# Designing a minibinder against elongation factor 1-beta: a walk through the mutations

This face of elongation factor 1-beta, from an unclassified member of the Diapherotrites, poses a mixed chemical problem. Greasy side chains on neighbouring strands offer a surface that wants to be shielded from water, but lysines and an aspartate sit among them, and strand backbone is exposed that can still form hydrogen bonds. A binder has to cover the grease without stranding the charges. The protein used here is a 90-residue minibinder, altered a few residues at a time, with each round starting from the best design so far, called the working design. All structures and all verdicts on binding below come from computation; nothing has been measured in a laboratory.

Target sequence: MGKMVLIYKISPEGIEKTDKVENAIKEKIKDLGELKDIKREPIAFGLEAIKIAIVVEAKGTEGITEKIENTLKEIEGVSSVENIGMNLL

Starting binder sequence: SIEELIERARRLAGDNEEVFEEIKEDIRDMYANVRLLKQHGMSEKFYESLIEEYTEDAAEFARKRGVNVSEDDLREIFKEVYEEVLAEPQ

Predicted complex (target, then binder):
Amino acid sequence: MGKMVLIYKISPEGIEKTDKVENAIKEKIKDLGELKDIKREPIAFGLEAIKIAIVVEAKGTEGITEKIENTLKEIEGVSSVENIGMNLL
Amino acid sequence: SIEELIERARRLAGDNEEVFEEIKEDIRDMYANVRLLKQHGMSEKFYESLIEEYTEDAAEFARKRGVNVSEDDLREIFKEVYEEVLAEPQ
Repeated sequence: MGKMVLIYKISPEGIEKTDKVENAIKEKIKDLGELKDIKREPIAFGLEAIKIAIVVEAKGTEGITEKIENTLKEIEGVSSVENIGMNLL
Repeated sequence: SIEELIERARRLAGDNEEVFEEIKEDIRDMYANVRLLKQHGMSEKFYESLIEEYTEDAAEFARKRGVNVSEDDLREIFKEVYEEVLAEPQ
């Protein structure tokens, strides 16, 4: 298939930032790959992490995992970004 | 079981070794990917998308090499991978 799935966990800076962060994720990664799933999971005290699955082309995309990570980190209101899984499709 | 699914892939590919090896690799990749997605709690829509994408890609691969494989037969193989992995104990 020549594609990869990448899974990221994004932690917003605070509860009030989570909606804006989620919307920005959807907009910012459109040009990098196909967003296949996006969901929230509790961290603590009402704060939620956002978990996403992105499908990208495997060839010709050198450094795609770092590029996506940096793009996500640059979103206003993001506290942390972690690549928590990946695999060739 | 993966062995039974690979045997079905052999029958679908006939004598074409390239098509057989592609479907076999697709079965192995599907197992690994459904396990990864299950580990991270991904939605059923993503699994459905994977089944269809694997089916379409395998059918096109075979067609380009003169092997006319039923998409329904391919879909059943990949759907069985998905079902088998979801039934695995956690």

In the starting model, the binder's helix 2 lays N33, L36 and H40 along the target's I7, I84, M86, N87, L88 and L89. The loop after it, G41 to S43, meets the target's D37, K39 and K51. Helix 3 places F46 against the target's V5, K36, A53 and V55, with S49 and E53 near K36, L50 on L89, and Y54 on M1.

## Round 1: L36R, G41V and S43A

Together these mutations are predicted to be strongly damaging, so the working design stays as it is. Binder L36 sits in helix 2 against the target's I7 and M86. In the loop, G41 bonds to K39 through its backbone, and S43 bonds to D37 through both backbone and side chain. With the changes in place, the model no longer settles on a reliable placement, so there are no new contacts to compare. One likely contributor is the arginine, which brings a positive charge to a greasy patch.

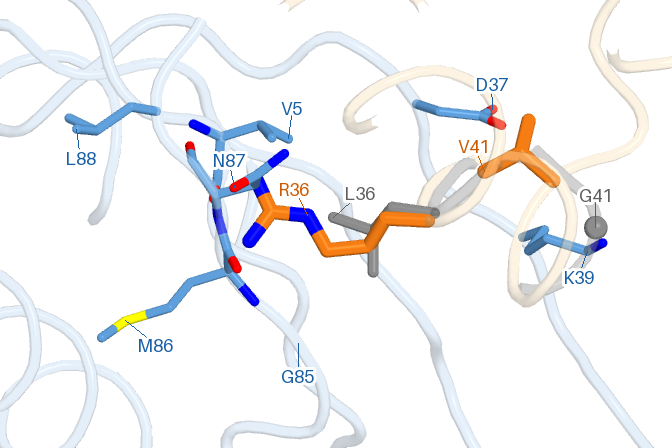
L36R and G41V laid onto the earlier design's pose, with the old side chains in gray, the new ones in orange and target residues including I7, K39 and M86 in blue. The close-ups each come from a single predicted structure, whose polar contacts are dashed; only those that persist from model to model count as bonds in the text.

## Round 2: A32M and M42L

The pair is predicted to be strongly damaging, and the working design is kept. A32, in helix 2, only grazes the target's N87, and methionine does no more. In the loop, M42 covers the target's D37 and K51; leucine keeps D37 but trades K51 for I7. Nearby, the side chain of S43 loses its bond to D37, and E53 swaps its salt bridge with K36 for one with K3. These shifts look small beside the size of the predicted drop, so the contacts don't fully explain it.

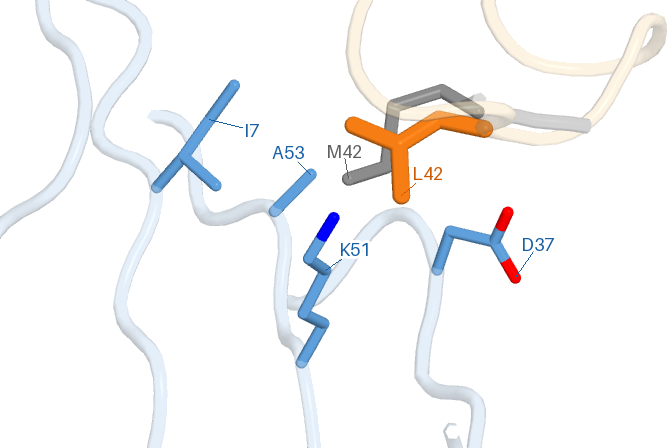
M42L, with the target's I7, D37, K51 and A53.

## Round 3: L36Y, S43G and L50M

Strongly damaging is again the prediction, and nothing is carried forward. Tyrosine replaces the leucine that covers I7 and M86, glycine removes the S43 side chain that bonds to D37, and methionine replaces L50, the helix 3 residue resting on the target's L89. The model finds no dependable arrangement for the trio. Tyrosine is larger than leucine and carries a polar hydroxyl, which may suit this greasy spot poorly, but the three changes can't be separated.

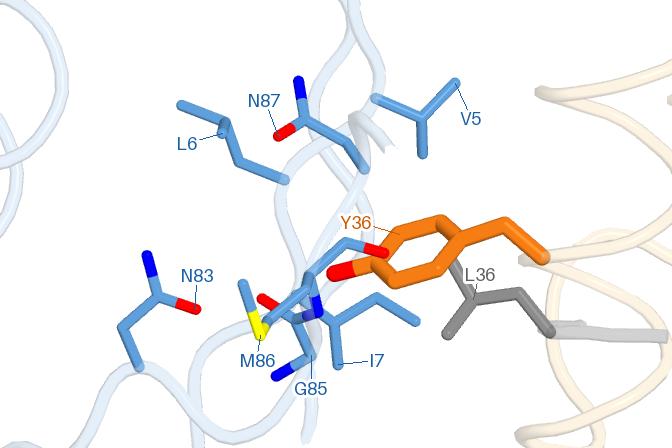
L36Y, with target residues including I7, G85, M86 and N87.

## Round 4: L36M and L50A

These two mutations are predicted to be strongly damaging, leaving the working design untouched. L36 still has I7 and M86 to cover, and L50 still has L89. Methionine is as greasy as leucine, and alanine is nonpolar too, so polarity offers no easy answer. The pose is uncertain once more, and with no contacts to read, the cause stays open.

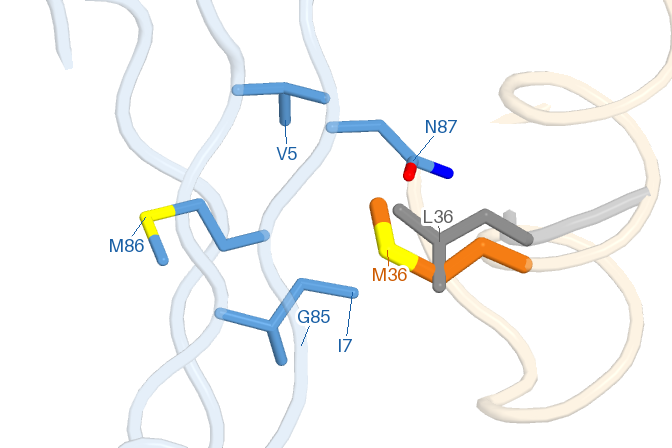
L36M, with target residues including I7, G85, M86 and N87.

## Round 5: H40K and S43A

Here too the prediction is strongly damaging, and the mutations are dropped. H40, near the end of helix 2, does several jobs: it rests on the target's I7 and I84, its side chain bonds to the backbone of I84, and its own backbone bonds to K51. S43A removes the hydroxyl that reaches D37. No trustworthy pose emerges. Lysine adds a positive charge close to the target's K51, so repulsion is a plausible part of the trouble.

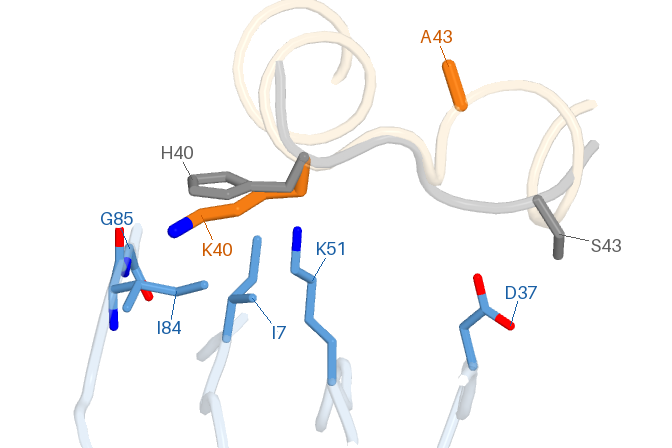
H40K and S43A laid onto the earlier design's pose, with the target's I7, D37, K51, I84 and G85.

## Round 6: L37I, S49V and E53Y

This trio is predicted to be strongly damaging, so the working design does not change. L37 makes only slight contact with the target's V5 and I7, and isoleucine loses even that. On helix 3, S49 hydrogen-bonds to the target's K36 and E53 forms a salt bridge with it. Valine merely brushes K36, while Y53 covers M1 and L89 instead. The extra greasy contact, including D57 now on M1 and M42 on I52, does not rescue the design. A reasonable inference is that K36 misses its two polar partners.

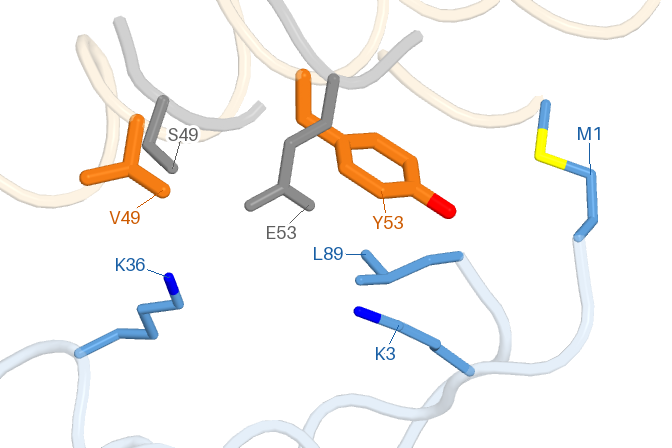
E53Y and S49V, with the target's M1, K3, K36 and L89.

## Round 7: H40N and F46W

The model rates this combination as strongly damaging, and the earlier residues stay. N40 still touches I7 and hydrogen-bonds to K51, but it loses I84 altogether, perhaps because asparagine is smaller than histidine. At the start of helix 3, W46 keeps every neighbour that F46 had: V5, K36, A53 and V55. Elsewhere, S43 gives up both bonds to D37 and S49 gives up its bond to K36, while L36 gains G85 and M42 gains K39 and I52. The blame can't be divided between the two mutations.

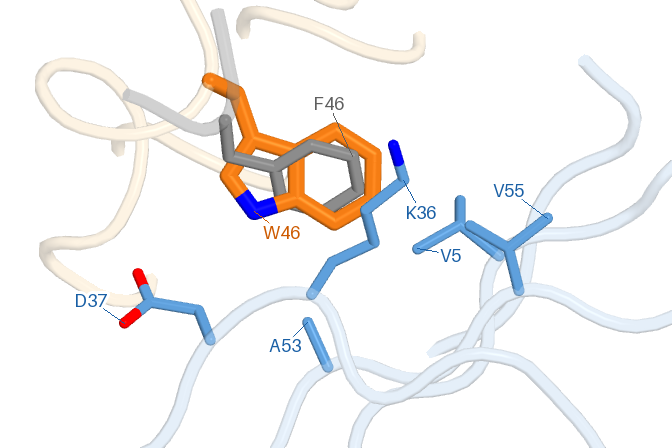
F46W, with the target's V5, K36, D37, A53 and V55.

## Round 8: M42Q, F46D and Y54W

All three together are predicted to be strongly damaging, and the working design stands. M42 covers D37 and K51, F46 fills the space by V5, K36, A53 and V55, and Y54 lies on M1 further along helix 3. The changed binder has no placement the model trusts. F46D probably matters, since it swaps a large aromatic ring for a small charged group among mostly greasy neighbours, although the round does not test it alone.

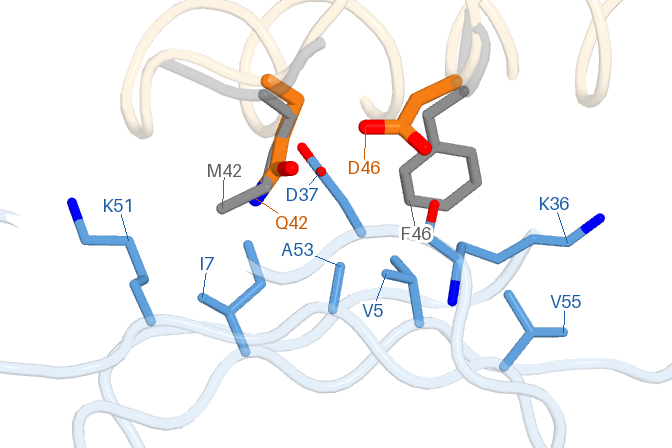
M42Q and F46D laid onto the earlier design's pose, with target residues including V5, K36, D37, K51 and A53.

## Round 9: F46Y, Y54L and D57A

A strongly damaging effect is predicted for this set, so none of it is kept. F46Y retains the ring but adds a hydroxyl. Y54L removes a ring from beside the target's M1, and D57A removes a charge that barely reaches the same residue. The predicted pose is again unreliable. The added size and polarity of tyrosine at 46 may not suit the pocket around V5, A53 and V55, but the other two mutations could matter as much.

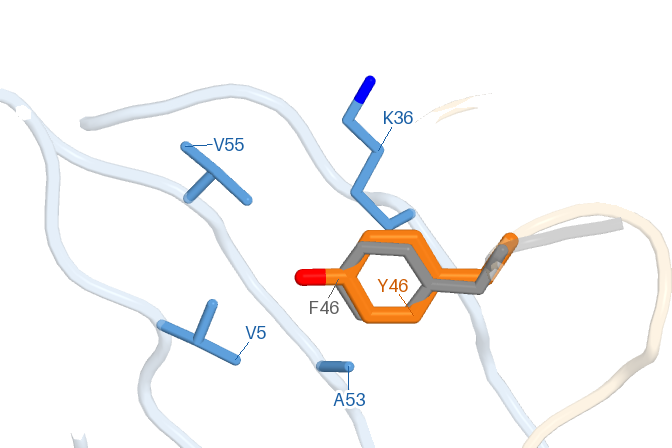
F46Y, with the target's V5, K36, A53 and V55.

## Round 10: D29T and M42I

This pair is predicted to be advantageous, and both mutations join the working design. D29, on helix 2, has no steady contact with the target, whereas T29 rests on L89. In the loop, I42 keeps D37 and exchanges K51 for A53. S43 loses its side-chain bond to D37 but now packs against that residue, and E53 gains a salt bridge with K3. Losing an unpartnered charge near the greasy L89 may help, yet the two mutations arrive together and neither can claim the gain.

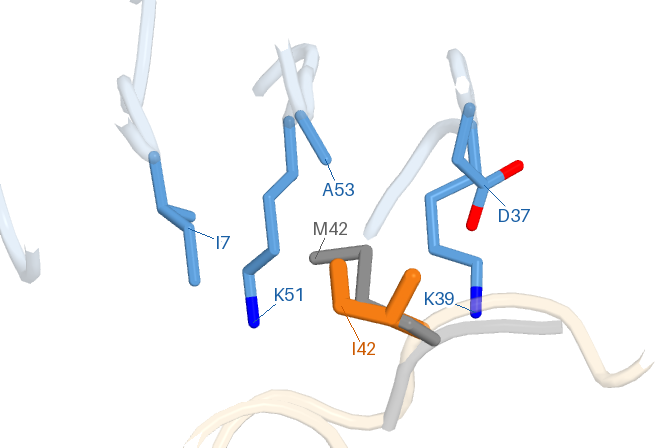
M42I, with the target's I7, D37, K39, K51 and A53.

## Round 11: G41P, I42E and F46W

From the new working design, these mutations are predicted to be strongly damaging and are not kept. G41 still bonds to K39 through its backbone, I42 covers D37 and A53, and F46 holds its greasy pocket. The altered loop and helix leave the model without a convincing pose. I42E places a negative charge where a greasy side chain met the negatively charged D37, so repulsion is a likely contributor, though not an isolated one.

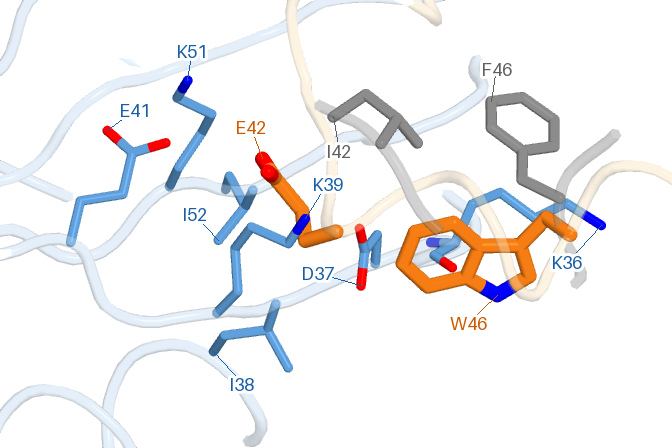
F46W and I42E laid onto the earlier design's pose, with target residues including K36, D37, K39, K51 and I52.

## Round 12: G41Q, I42N and D57L

The forecast for this set is strongly damaging, and the working design remains. Glutamine gives the loop a side chain where glycine had none, asparagine replaces the isoleucine on D37 and A53, and leucine removes the charge of D57 near M1. Once more no reliable arrangement appears. Asparagine is polar and covers greasy surface less well than isoleucine, which may be part of the reason.

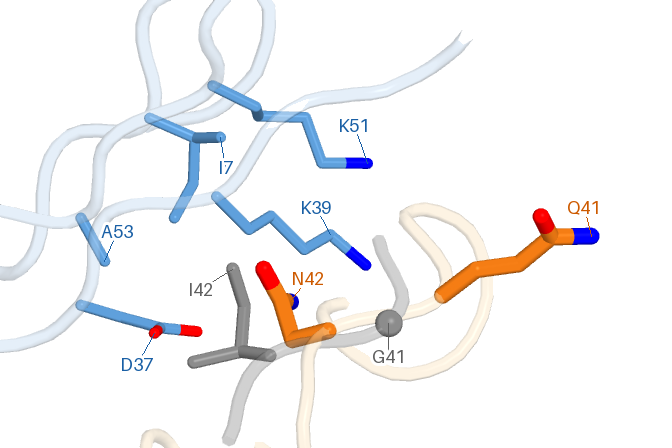
I42N and G41Q, with the target's I7, D37, K39, K51 and A53.

## Round 13: H40Q, I42M and E44R

Predicted to be advantageous, these three mutations enter the working design. Q40 reproduces everything H40 did: contact with I7 and I84, a side-chain bond to the backbone of I84, and a backbone bond to K51. M42 restores the starting residue, but in this setting it spans I7, D37, K51, I52 and A53. S43 regains its side-chain bond to D37, and L37 now rests on I7. F46 adds D37 but gives up V55, and L50 leaves L89. R44 has no steady contact, so its role is unclear. Methionine's long, unbranched side chain may account for the wider coverage.

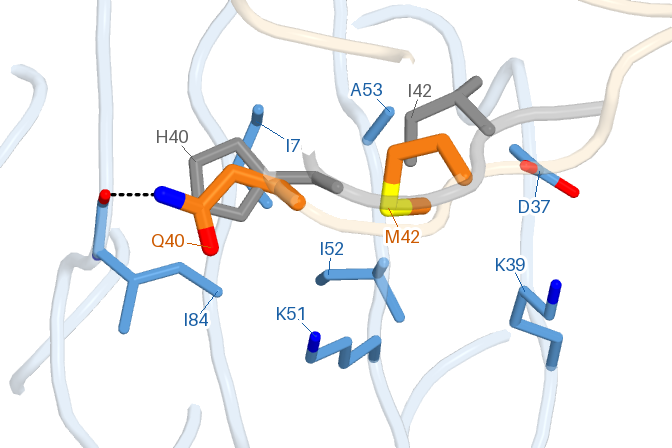
I42M and H40Q, with target residues including I7, D37, K51, A53 and I84.

## Round 14: V34L, M42F and K45R

This combination is predicted to be strongly damaging, and the working design holds. V34 and K45 have no steady contact with the target before or after. F42 keeps all of M42's neighbours and adds K39, so more contact does not mean a better prediction. Around it, N33 loses L89, L36 loses I7, and Q40 trades its bond to the backbone of I84 for one to K51. Phenylalanine's bulky ring may disturb these neighbours, but the round does not isolate it.

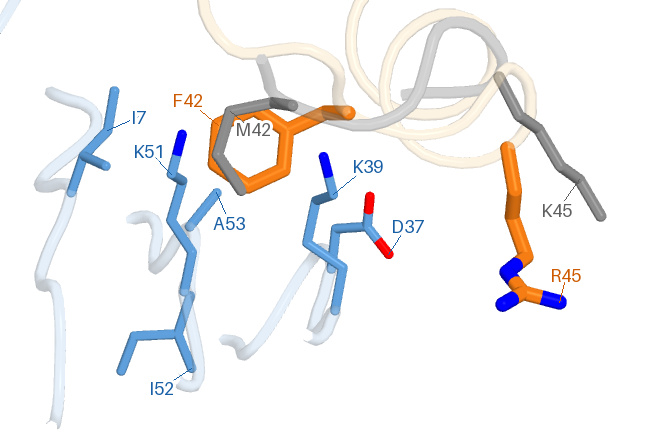
M42F and K45R, with target residues including I7, D37, K39, K51 and A53.

## Round 15: T29F and D57E

These mutations are predicted to be tolerated, with about the same result as before, so the working design is not replaced. F29 stays on the target's L89 and adds L88, while E57 keeps its place on M1. Glutamate preserves the negative charge of aspartate, which may be why the swap is so quiet. The extra contact at 29 brings no clear predicted benefit.

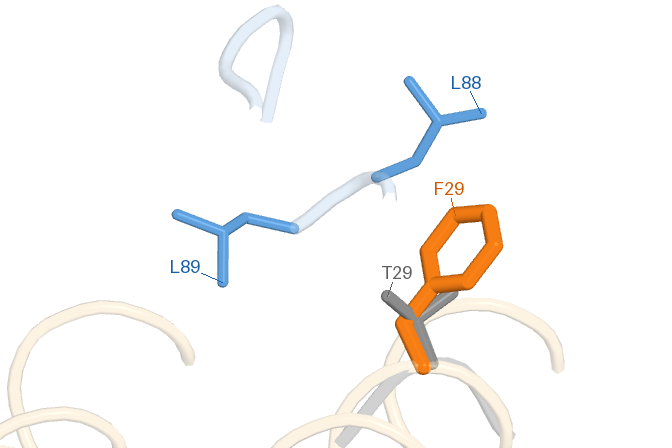
T29F, with the target's L88 and L89.

## Round 16: N33H, Q40S and E53Y

Strongly damaging is the prediction, and all three mutations are left behind. N33 hydrogen-bonds to the target's N87 and to the backbone of L88 while also covering L89. Q40 serves I7, I84 and K51, and E53 pairs with K36. The model can't place the new version with confidence. Serine is much shorter than glutamine and may not reach I84, but every one of these positions has a job to lose.

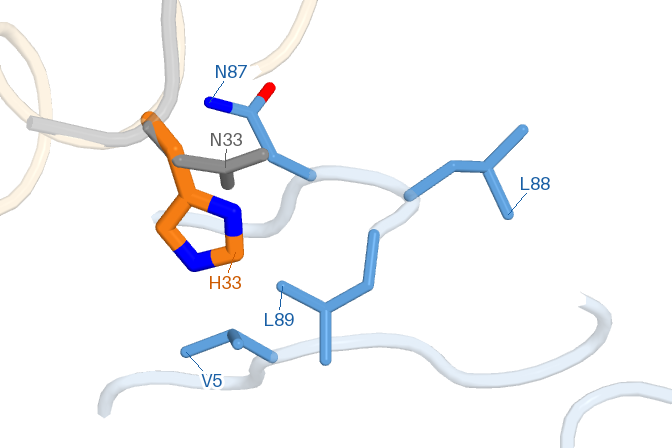
N33H, with the target's V5, N87, L88 and L89.

## Round 17: L36R, G41A and Y54R

The set is predicted to be strongly damaging, so the working design is unchanged. L36 now covers I7, G85 and M86, and Y54 covers M1 and L89. Two arginines and a loop alanine leave no dependable pose. Both arginines put positive charge against largely greasy surface, a probable source of trouble, although G41A changes at the same time.

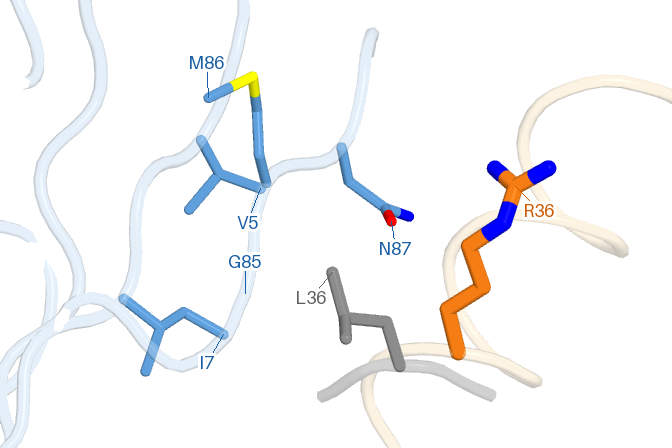
L36R, with the target's V5, I7, G85, M86 and N87.

## Round 18: L36Y and Q40F

The prediction is damaging, though less severely than in many rounds, and the working design stays. Y36 gains a side-chain bond to the backbone of M86 and contact with N87, but leaves I7 and G85. F40 keeps I7 and I84, adds G85 and retains the backbone bond to K51. It loses the side-chain bond to the backbone of I84, as expected of a side chain that can't hydrogen-bond. M42 also withdraws from I52 and A53, while S49 bonds to K36 and L50 returns to L89.

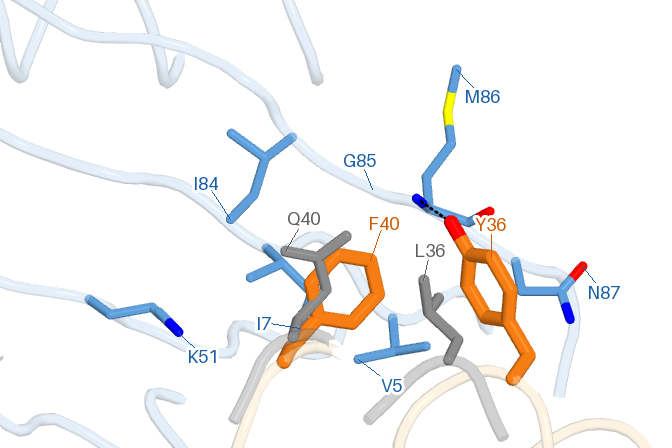
Q40F and L36Y, with target residues including I7, K51, I84, G85 and M86.

## Round 19: A32R, N33I and L36M

Together these are predicted to be strongly damaging, and the working design is kept. R32 only brushes N87 and L88. M36 extends its reach to V5 and N87 while keeping I7, G85 and M86. I33 still lies on N87 and L89 but loses the hydrogen bonds to N87 and the backbone of L88. Isoleucine's side chain can't form such bonds, which offers a plausible reason, though not a proven one, for the drop.

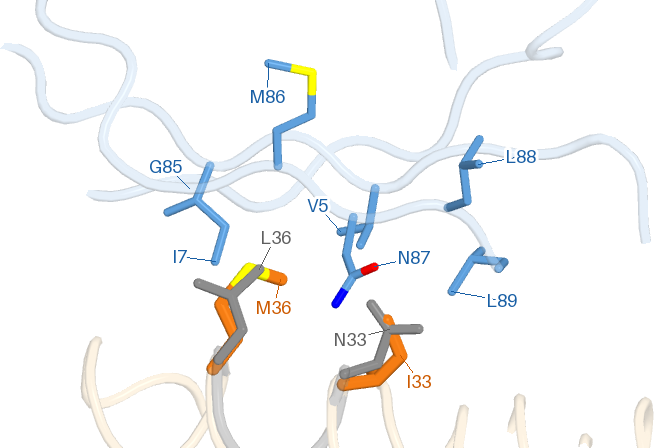
L36M and N33I, with target residues including V5, I7, M86, N87 and L88.

## The best design overall

The best predicted design is the one set in round 13. It differs from the start by D29T, H40Q and E44R, with M42 back to its original residue, and is predicted to bind better than the starting design.

Best binder sequence: SIEELIERARRLAGDNEEVFEEIKEDIRTMYANVRLLKQQGMSRKFYESLIEEYTEDAAEFARKRGVNVSEDDLREIFKEVYEEVLAEPQ

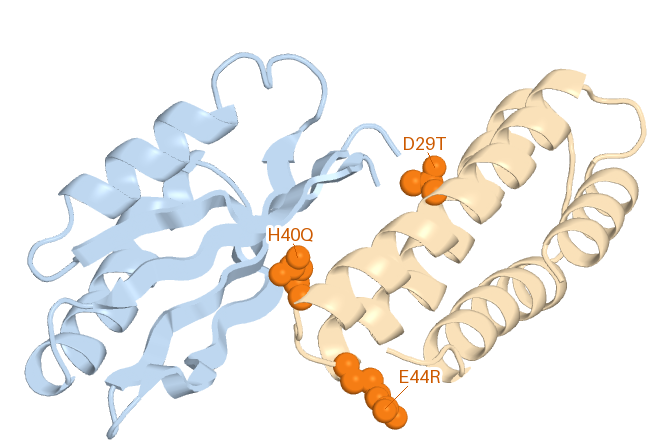
The whole final complex, with the target in pale blue, the binder in pale orange and the side chains that differ from the start as orange spheres.

## What this target wants from a binder

The predictions favor a greasy core with polar anchors around it. At 36, leucine covers the target's I7, G85 and M86; arginine, tyrosine and methionine all accompany predicted losses. At 46, phenylalanine fits beside V5, K36 and A53, while tryptophan, tyrosine and aspartate fare worse in their combinations. At 42, methionine gives the broadest useful coverage. Isoleucine also appears in an improved design, but leucine, phenylalanine and polar or charged replacements accompany losses.

The anchors need side chains that can hydrogen-bond or pair charges. N33 serves N87 and the backbone of L88, and neither histidine nor isoleucine replaces it successfully. Position 40 favors glutamine, with histidine making the same contacts; lysine, asparagine, serine and phenylalanine all appear in weaker predictions. S43 reaches D37, and E53 answers K36. In the loop, glycine at 41 is the safest choice, since valine, proline, glutamine and alanine all fall within losing sets.

At the edge, tyrosine at 54 suits M1 and L89, a negative charge at 57 is tolerated as aspartate or glutamate, and 29 accepts threonine or phenylalanine. Because every round combines mutations, these preferences are patterns rather than isolated proofs. What the predictions most clearly advise against is putting charge into the greasy core, removing the polar partners of K36 and N87, or counting extra contact as a gain in itself.